Target, the fimbria/pilus periplasmic chaperone from Erwinia aphidicola: MKHALRITLSSAIVAMLAAPLPARAALALQQTRVIFNGDGTSASLLVNNQNSTAPYLAQGWIEDEAGKKVRRPLLVLPPLQRIEPGASSQVKILALPDVNLLRQDRETLFYLNLREIPPRNGRPNTFNIALQNRIKLFYRPAALKAPLGELASPWLSQLTLEKRGDGWRIS

Starting design, a 75-residue minibinder: QYNFDLGGVLKLLRDNPDAAYAEFYLDEDGRQVADLFDKDDEVLKPKIPVELEDNDKVKDFLADNPNIIIVLVKQ

Here is the predicted structure of the unmutated complex.
């Protein structure tokens, strides 16, 4: 009873997740990173549902550089939406007044997350697999487009160097 | 198509009854890790090492999809 039952349960659990993963996410972004220009108050992104038969919910949010979910100073709208099979929709990033509290002499790194929520599989006591895009989102202050922007190279601000013991980490 | 066994992440979710879902990805050192979250999106356990039987297939998928996180959700 005990050993045979444990082995059976373990094998069943493993077998239920052996199905293939799709080659790509159902919800696709056109970019691998986003620049938010601080001379405006919003940016729009196109999201495509590449699945031709099933609707997906798109869940969007922003993380700060430390990976914590935030709703300020940048916000995703709408935070959740349904995208019909084969359809495209917009996700907006809104700048709140709090962006003025960010440093204005460099870009600030955030992360944009877009998680697909597939239709339920209808089977109790199972797991669902979803794919999530997490891409870099840079807030670029308007000052970096002015003459003073010559003092801070935008491409250099996209890299971070850290000393770790005797070595370095680039991020 | 990638076909591999996520049973190690599933076991982790079943061993943690308060967890609602897991995020599975490669950390900055290329290690396979999972973060566990509750139903309120609070982190229960971060960056738990996960060893899978199909480790090479998982690494290939994640290397081909560098901006992708695999999310396993309890139904």
């Amino acid at each position: 009873m005990k050993h045979a039952l444990r082995i059976t349960l373990s094998s069943a659990i493993v077998a239920m997740l052996a199905a293939p993963l799709p080659a790509r996410a159902a919800l696709a972004l056109q970019q691998t990173r986003v620049i938010f220009n601080g001379d405006g108050t919003s940016a729009s992104l196109l999201v495509n549902n590449q699945n031709s038969t099933a609707p997906y919910l798109a869940q969007g949010w922003i993380e700060d550089e430390a990976g914590k979910k935030v709703r300020r100073p940048l916000l995703v709208l709408p935070p959740l939406q349904r995208i019909e099979p084969g359809a495209s929709s917009q996700v907006k990033i809104l700048a709140l007044p709090d962006v003025n509290l960010l440093r204005q002499d460099r870009e600030t790194l955030f992360y944009l997350n877009l998680r697909e929520i597939p239709p339920r599989n209808g089977r109790p006591n199972t797991f669902n697999i979803a794919l999530q895009n997490r891409i870099k989102l840079f807030y670029r202050p308007a000052a970096l487009k002015a003459p003073l922007g010559e003092l801070a190279s935008p491409w250099l601000s996209q890299l971070t160097l850290e000393k770790r013991g005797d070595g370095w980490r680039i991020s | 198509q990638y076909n591999f066994d996520l049973g190690g992440v599933l076991k982790l979710l079943r061993d943690n009854p308060d967890a609602a879902y897991a995020e599975f990805y490669l950390d900055e050192d290329g290690r396979q890790v999972a973060d566990l979250f509750d139903k309120d999106d609070e982190v229960l356990k971060p960056k738990i090492p996960v060893e899978l039987e199909d480790n090479d297939k998982v690494k290939d998928f994640l290397a081909d999809n560098p901006n992708i996180i695999i999310v396993l959700v309890k139904q």

The site centers on the target strand running from Phe127 to Ile135. In the starting design, binder Asn67, Ile69, Val71, Val73 and Gln75 form backbone hydrogen bonds with target Arg134, Gln132, Ala130, Asn128 and Thr126, respectively, pairing the chains as in a β-sheet. Binder Leu10, Leu13 and Lys74 lie against target Phe127, while binder Phe61, Ile68 and Ile70 meet target Leu131. Binder Glu23 forms a salt bridge with target Arg115, and the binder's opening loop rests on Val14 and Leu21 in the target's N-terminal segment.

All structures and binding outcomes described here are computed, not measured. Each candidate carries one or more changes to the working design, the best binder up to that point, and is compared with it.

## Candidate 1: Asn3→Arg

Asn3→Arg, in the binder's opening loop, is predicted to be neutral for binding. The asparagine only grazes target Ala18, Ala19 and Pro20, whereas the longer arginine settles against Pro20. These nonpolar residues offer no partner for its charge, which may be why the closer contact brings no benefit. The starting design remains the working design.

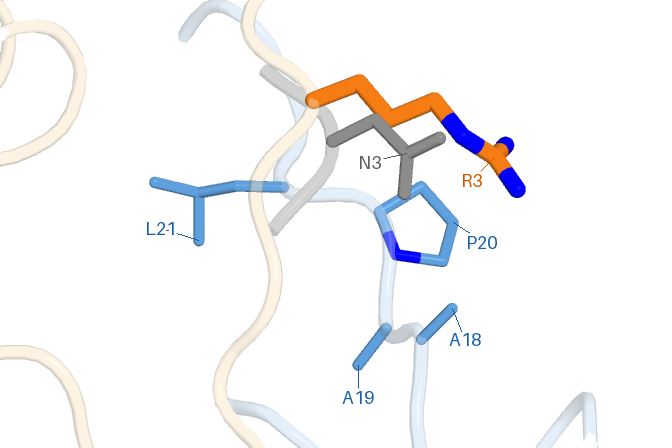
Asn3→Arg beside target Ala18, Ala19, Pro20 and Leu21, with the old side chain in gray, the new one in orange and target residues in blue, as in all close-ups. Here and below, any dashes link polar atoms that lie close in one sampled model; the description keeps to bonds found in a majority of the models.

## Candidate 2: Ile68→Gly

With Ile68→Gly in its third strand, the binder is expected to bind about as before. The isoleucine rests against target Leu131 and Asn133, but glycine has no side chain and only brushes Gln132 and Asn133. Binder Phe4 and Phe61 also leave target Leu21, and binder Leu10 leaves target Leu17. Meanwhile, binder Tyr2 gains contact with target Ala25 and hydrogen bonds to Glu116 and the Ala26 backbone, possibly offsetting the losses. The change is not kept.

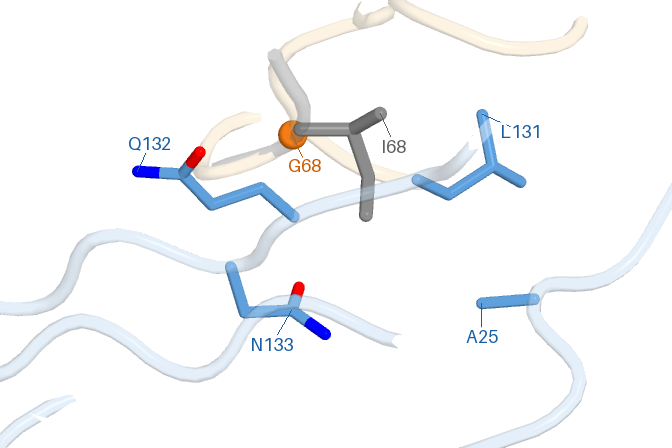
Ile68→Gly with target Ala25, Leu131, Gln132 and Asn133.

## Candidate 3: Phe4→Trp

Phe4→Trp, in the opening loop, amounts to a predicted gain for binding. The phenylalanine lies against target Leu21, whereas the tryptophan meets target Ala23 and Leu131, and the binder repositions. Binder Tyr2 now hydrogen-bonds to the backbone of target Arg24 and lies against Ile129 and Leu131. Contacts of binder Leu10 with target Leu17 and of binder Phe61 with target Leu21 disappear.

The larger ring appears to help seat the loop on the hydrophobic side chains of the target strand, where the binder's backbone is already held. This candidate becomes the working design.

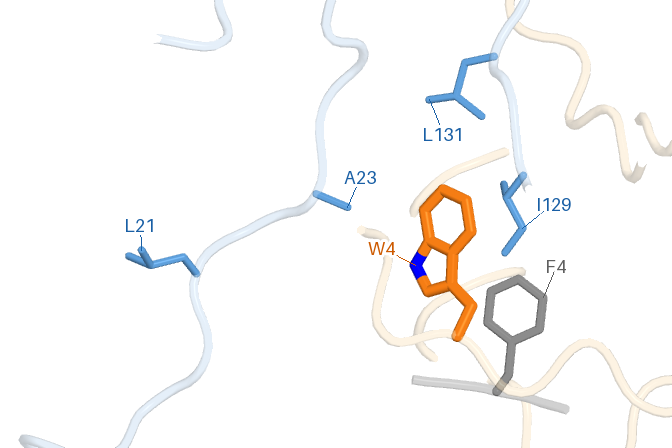
Phe4→Trp with target Leu21, Ala23, Ile129 and Leu131.

## Candidate 4: Leu13→Phe/Ile68→Asn/Ile69→Tyr

Leu13→Phe/Ile68→Asn/Ile69→Tyr makes predicted binding far worse. In the working design, Leu13 in the binder's first helix touches target Phe127. In its third strand, Ile68 contacts target Leu131 and Asn133, and Ile69 pairs with the backbone of target Gln132 while resting against Gln132 and Arg134.

The candidate cannot be placed reliably on the target, so its new contacts are unknown. The aromatic rings may crowd the interface, or asparagine may suit the surroundings of target Leu131 poorly, but no single change can be blamed. All are discarded.

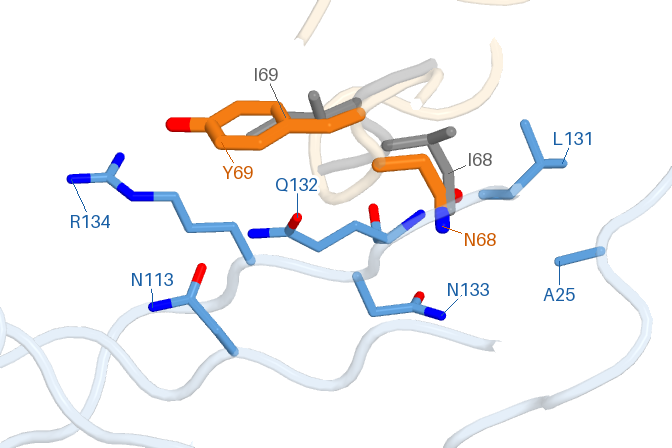
Ile68→Asn/Ile69→Tyr, laid onto the earlier design's pose, with target Ala25, Asn113, Leu131, Gln132, Asn133 and Arg134.

## Candidate 5: Leu6→Glu

For Leu6→Glu, in the opening loop, predicted affinity is far lower than that of the working design. The leucine covers target Ile129, but the glutamate lies against target Ile13 and Leu17 in a rearranged complex. Binder Tyr2 loses its hold on target Arg24, Ile129 and Leu131. Binder Phe61 returns to target Leu21 and binder Leu72 reaches target Phe127, without making up the deficit.

Burying a carboxylate against isoleucine is costly, which plausibly drives the loop off this hydrophobic patch. Leu6 stays.

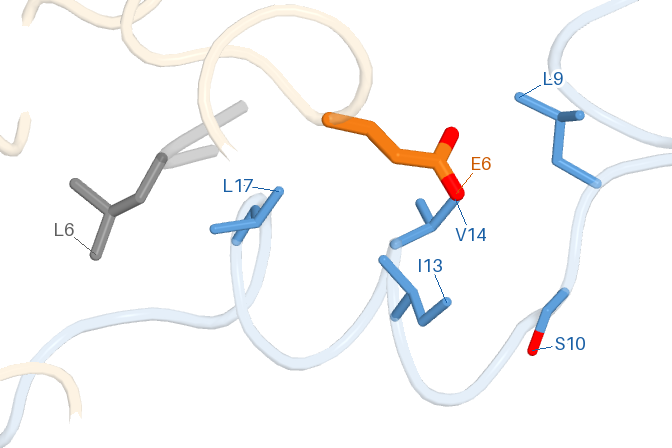
Leu6→Glu, with the old binder laid onto the new pose, near target Leu9, Ser10, Ile13, Val14 and Leu17.

## Candidate 6: Phe24→Ile

Phe24→Ile, in the binder's first strand, is computed to be neutral for binding. Neither side chain makes lasting contact with the target. Elsewhere, binder Trp4 gains contact with target Ile129, and binder Leu72 meets target Phe127 as binder Gln75 leaves it. These indirect adjustments seem to add up to little, and the change is not kept.

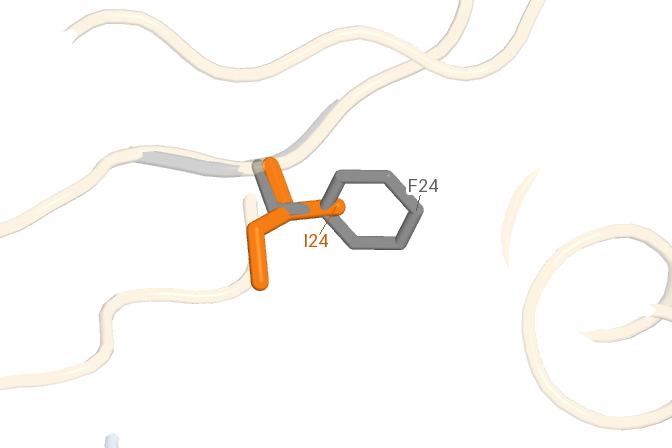
Phe24→Ile, with no target residue close enough to be drawn.

## Candidate 7: Leu6→Lys/Leu10→Ala/Leu72→Tyr

Carrying Leu6→Lys/Leu10→Ala/Leu72→Tyr, the binder is expected to bind less readily. Lys6 gives up the leucine's contact with target Ile129, while Ala10 in the first helix still touches target Phe127. In the third strand, Tyr72 lies against target Ile129, which the leucine only skims. Binder Tyr2 again loses target Arg24, Ile129 and Leu131.

The resemblance to Leu6→Glu suggests that a charge of either sign at position 6 unsettles the loop, although the accompanying changes may contribute. None is kept.

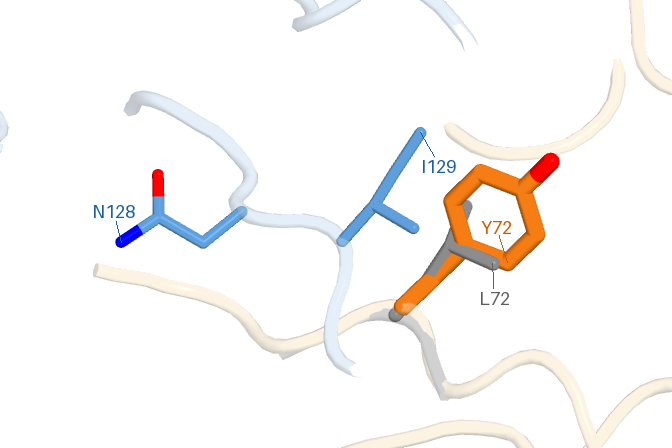
Leu72→Tyr, with the old binder laid onto the new pose, beside target Asn128 and Ile129.

## Candidate 8: Tyr2→Phe/Glu23→Phe/Leu72→Ala

Tyr2→Phe/Glu23→Phe/Leu72→Ala represents a large predicted loss for binding. Binder Tyr2 contacts target Ala23, Ile129 and Leu131 and hydrogen-bonds to the Arg24 backbone, whereas Phe2 merely grazes target Pro20 and Leu21. In the binder's first strand, Phe23 cannot form the salt bridge and only brushes target Arg115 and Gln132. Ala72, like the leucine, has marginal contact with target Asn128 and Ile129. Binder Trp4 also loses target Leu131.

Removing the tyrosine hydroxyl may release the opening loop, but its effect cannot be separated from the other changes. The working design stands.

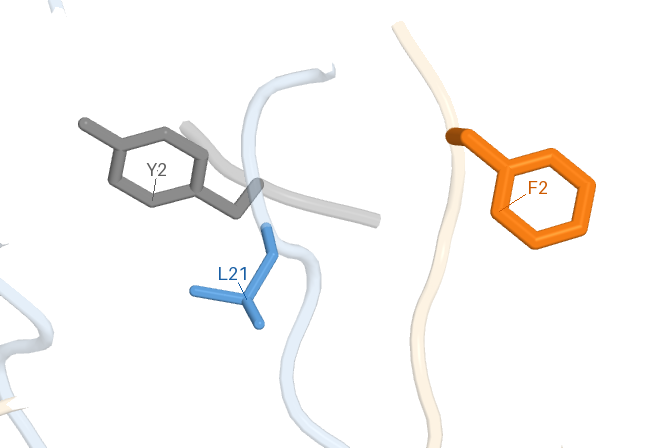
Tyr2→Phe, with the old binder laid onto the new pose, near target Leu21.

## Candidate 9: Asp15→Ala

Asp15→Ala, in the first helix, makes no appreciable difference to predicted binding. Neither residue engages the target, so the lost charge has no evident role at the interface. Binder Gln75 slips away from target Phe127 at no apparent cost. The change is not kept.

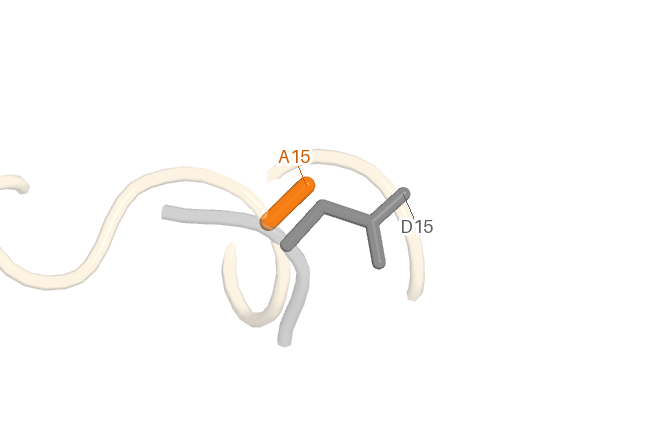
Asp15→Ala, with no target residue near enough to show.

## Candidate 10: Leu10→Met/Ala63→Leu/Val73→Met

For Leu10→Met/Ala63→Leu/Val73→Met, predicted affinity is higher than that of the working design. Met10 preserves the leucine's contact with target Phe127, and position 63 in the second helix stays clear of the target with either residue. Met73 retains the backbone hydrogen bond with target Asn128 and now also rests against that residue. Binder Leu72 settles onto target Phe127 and Ile129, and binder Gln75 gains a hydrogen bond to target Asn121.

The long, flexible methionines may allow a closer fit around this end of the target strand, though the gain can be credited only to the set. All three changes enter the working design.

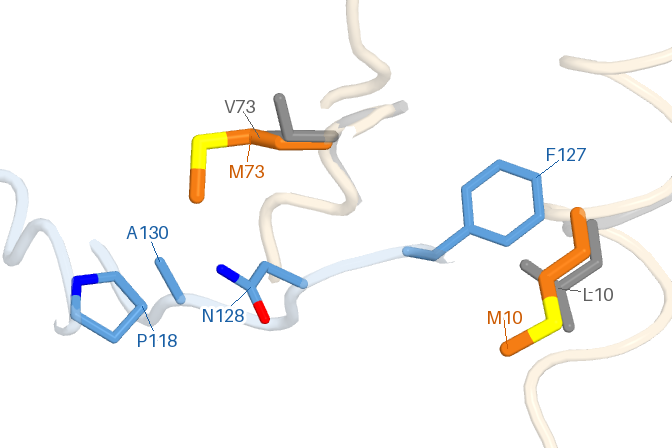
Leu10→Met/Val73→Met with target Pro118, Phe127, Asn128 and Ala130.

## Candidate 11: Lys74→Ser

Lys74→Ser, in the third strand, is predicted to be unfavorable for binding. Both residues touch target Phe127, but serine lacks the long aliphatic stem that lysine can lay against an aromatic ring. Binder Leu72 loses target Phe127, and the hydrogen bond from binder Gln75 to target Asn121 breaks. The shorter side chain probably loosens this end of the interface, and Lys74 stays.

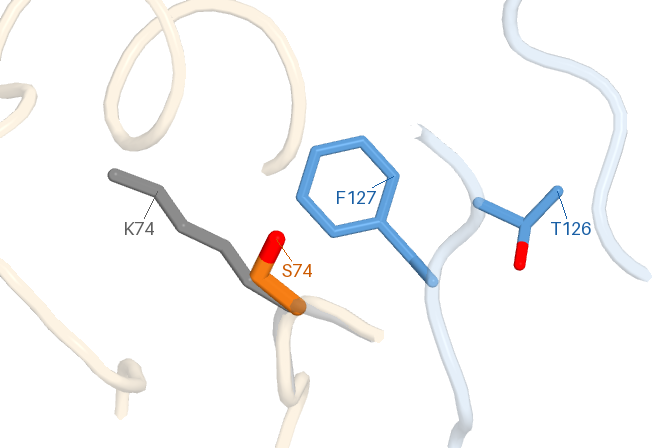
Lys74→Ser, with the old binder laid onto the new pose, beside target Thr126 and Phe127.

## Candidate 12: Gly30→Asp

With Gly30→Asp in its second strand, the binder is expected to bind much as before. Neither residue has a persistent target contact, so the added carboxylate appears to find no partner there. The change is not kept.

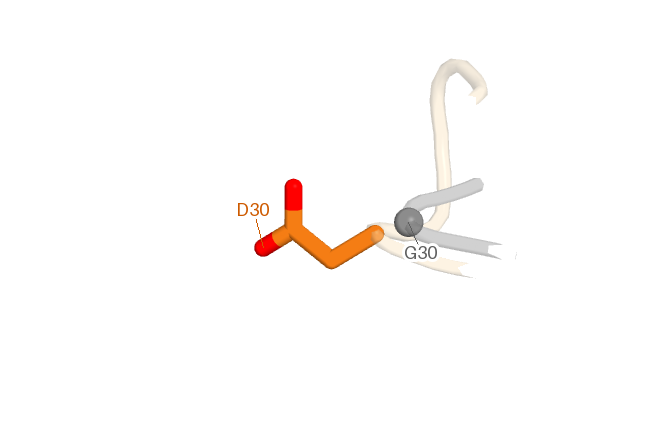
Gly30→Asp, with no target residue within drawing range.

## Candidate 13: Arg31→Glu

Arg31→Glu, also in the second strand, has essentially no predicted effect on binding. The position stays off the interface before and after, which likely explains why even a charge reversal is tolerated. The working design is unchanged.

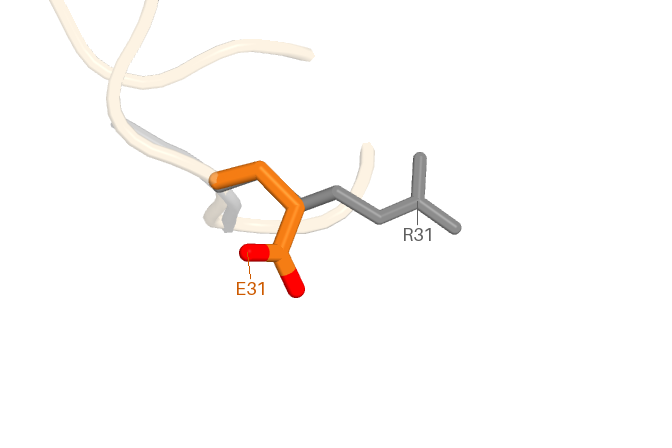
Arg31→Glu, with no target residue close enough to appear.

## Candidate 14: Asp15→Ala

Asp15→Ala, now made in the methionine-bearing working design, leaves predicted binding about the same. As in candidate 9, neither side chain at this helix position holds a contact with the target. Asp15 is retained.

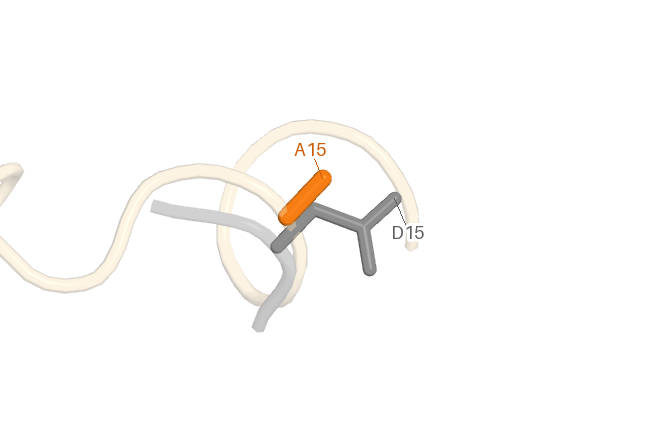
Asp15→Ala, again with no target residue near enough to draw.

## Candidate 15: Glu23→Ala

For Glu23→Ala, in the binder's first strand, predicted affinity is similar to that of the working design. Alanine abandons the salt bridge with target Arg115, and binder Tyr21 comes to lie against that arginine. Binder Gln75 also loses its hydrogen bond to target Asn121.

The tyrosine may compensate, or the salt bridge may contribute little, as is common for ion pairs exposed to water. Loss of that bridge alone therefore seems unlikely to explain candidate 8. The change is not kept.

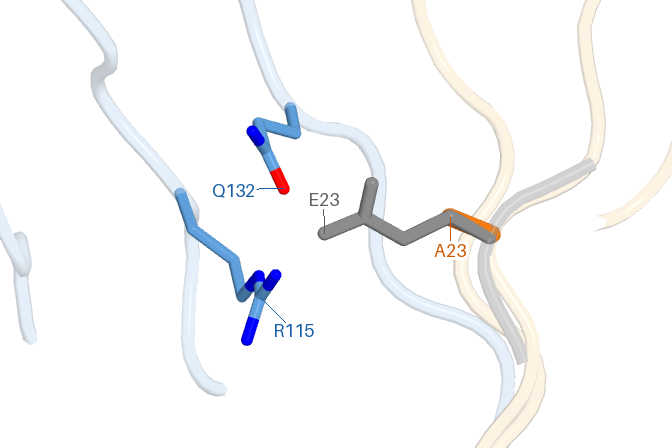
Glu23→Ala with target Arg115 and Gln132.

## Final design and site preferences

The best design overall is candidate 10, which differs from the start by Phe4→Trp/Leu10→Met/Ala63→Leu/Val73→Met. It is predicted to bind better than the starting design, and its interface is modelled with confidence.

Final sequence: QYNWDLGGVMKLLRDNPDAAYAEFYLDEDGRQVADLFDKDDEVLKPKIPVELEDNDKVKDFLLDNPNIIIVLMKQ

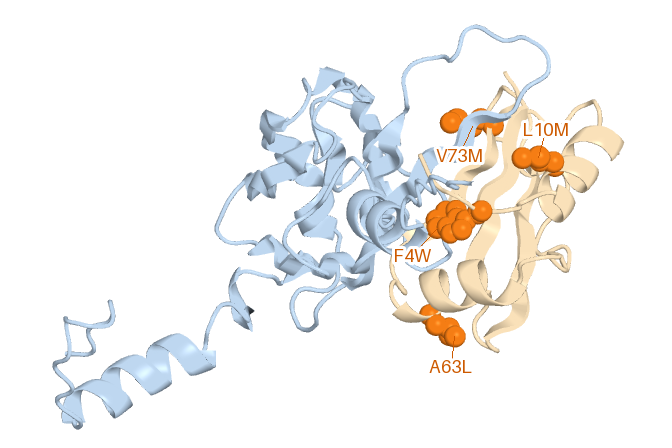
The whole final complex, with the target in pale blue, the binder in pale orange and the side chains that differ from the start as orange spheres.

The predictions favor a binder whose residues 67–75 pair with the target backbone from Arg134 to Thr126, with hydrophobic cover over target Phe127, Ile129 and Leu131. In the opening loop, they favor tryptophan over phenylalanine at position 4 and nonpolar leucine at position 6. Tyrosine at position 2 appears worth keeping, since it combines ring contacts with hydrogen bonds to target Glu116 and the Arg24 backbone.

Around target Phe127 and Asn128, they favor long side chains: lysine over serine at binder position 74, and Met10 and Met73, supported only as a set with Leu63. Binder positions 3, 15, 24, 30 and 31 tolerate the changes tried, and the Glu23 salt bridge and the Ile68 side chain each appear dispensable in the design where they are tested. The predictions argue against a charge at position 6, a short side chain at position 74, and the combination of aromatic rings at positions 13 and 69 with asparagine at 68.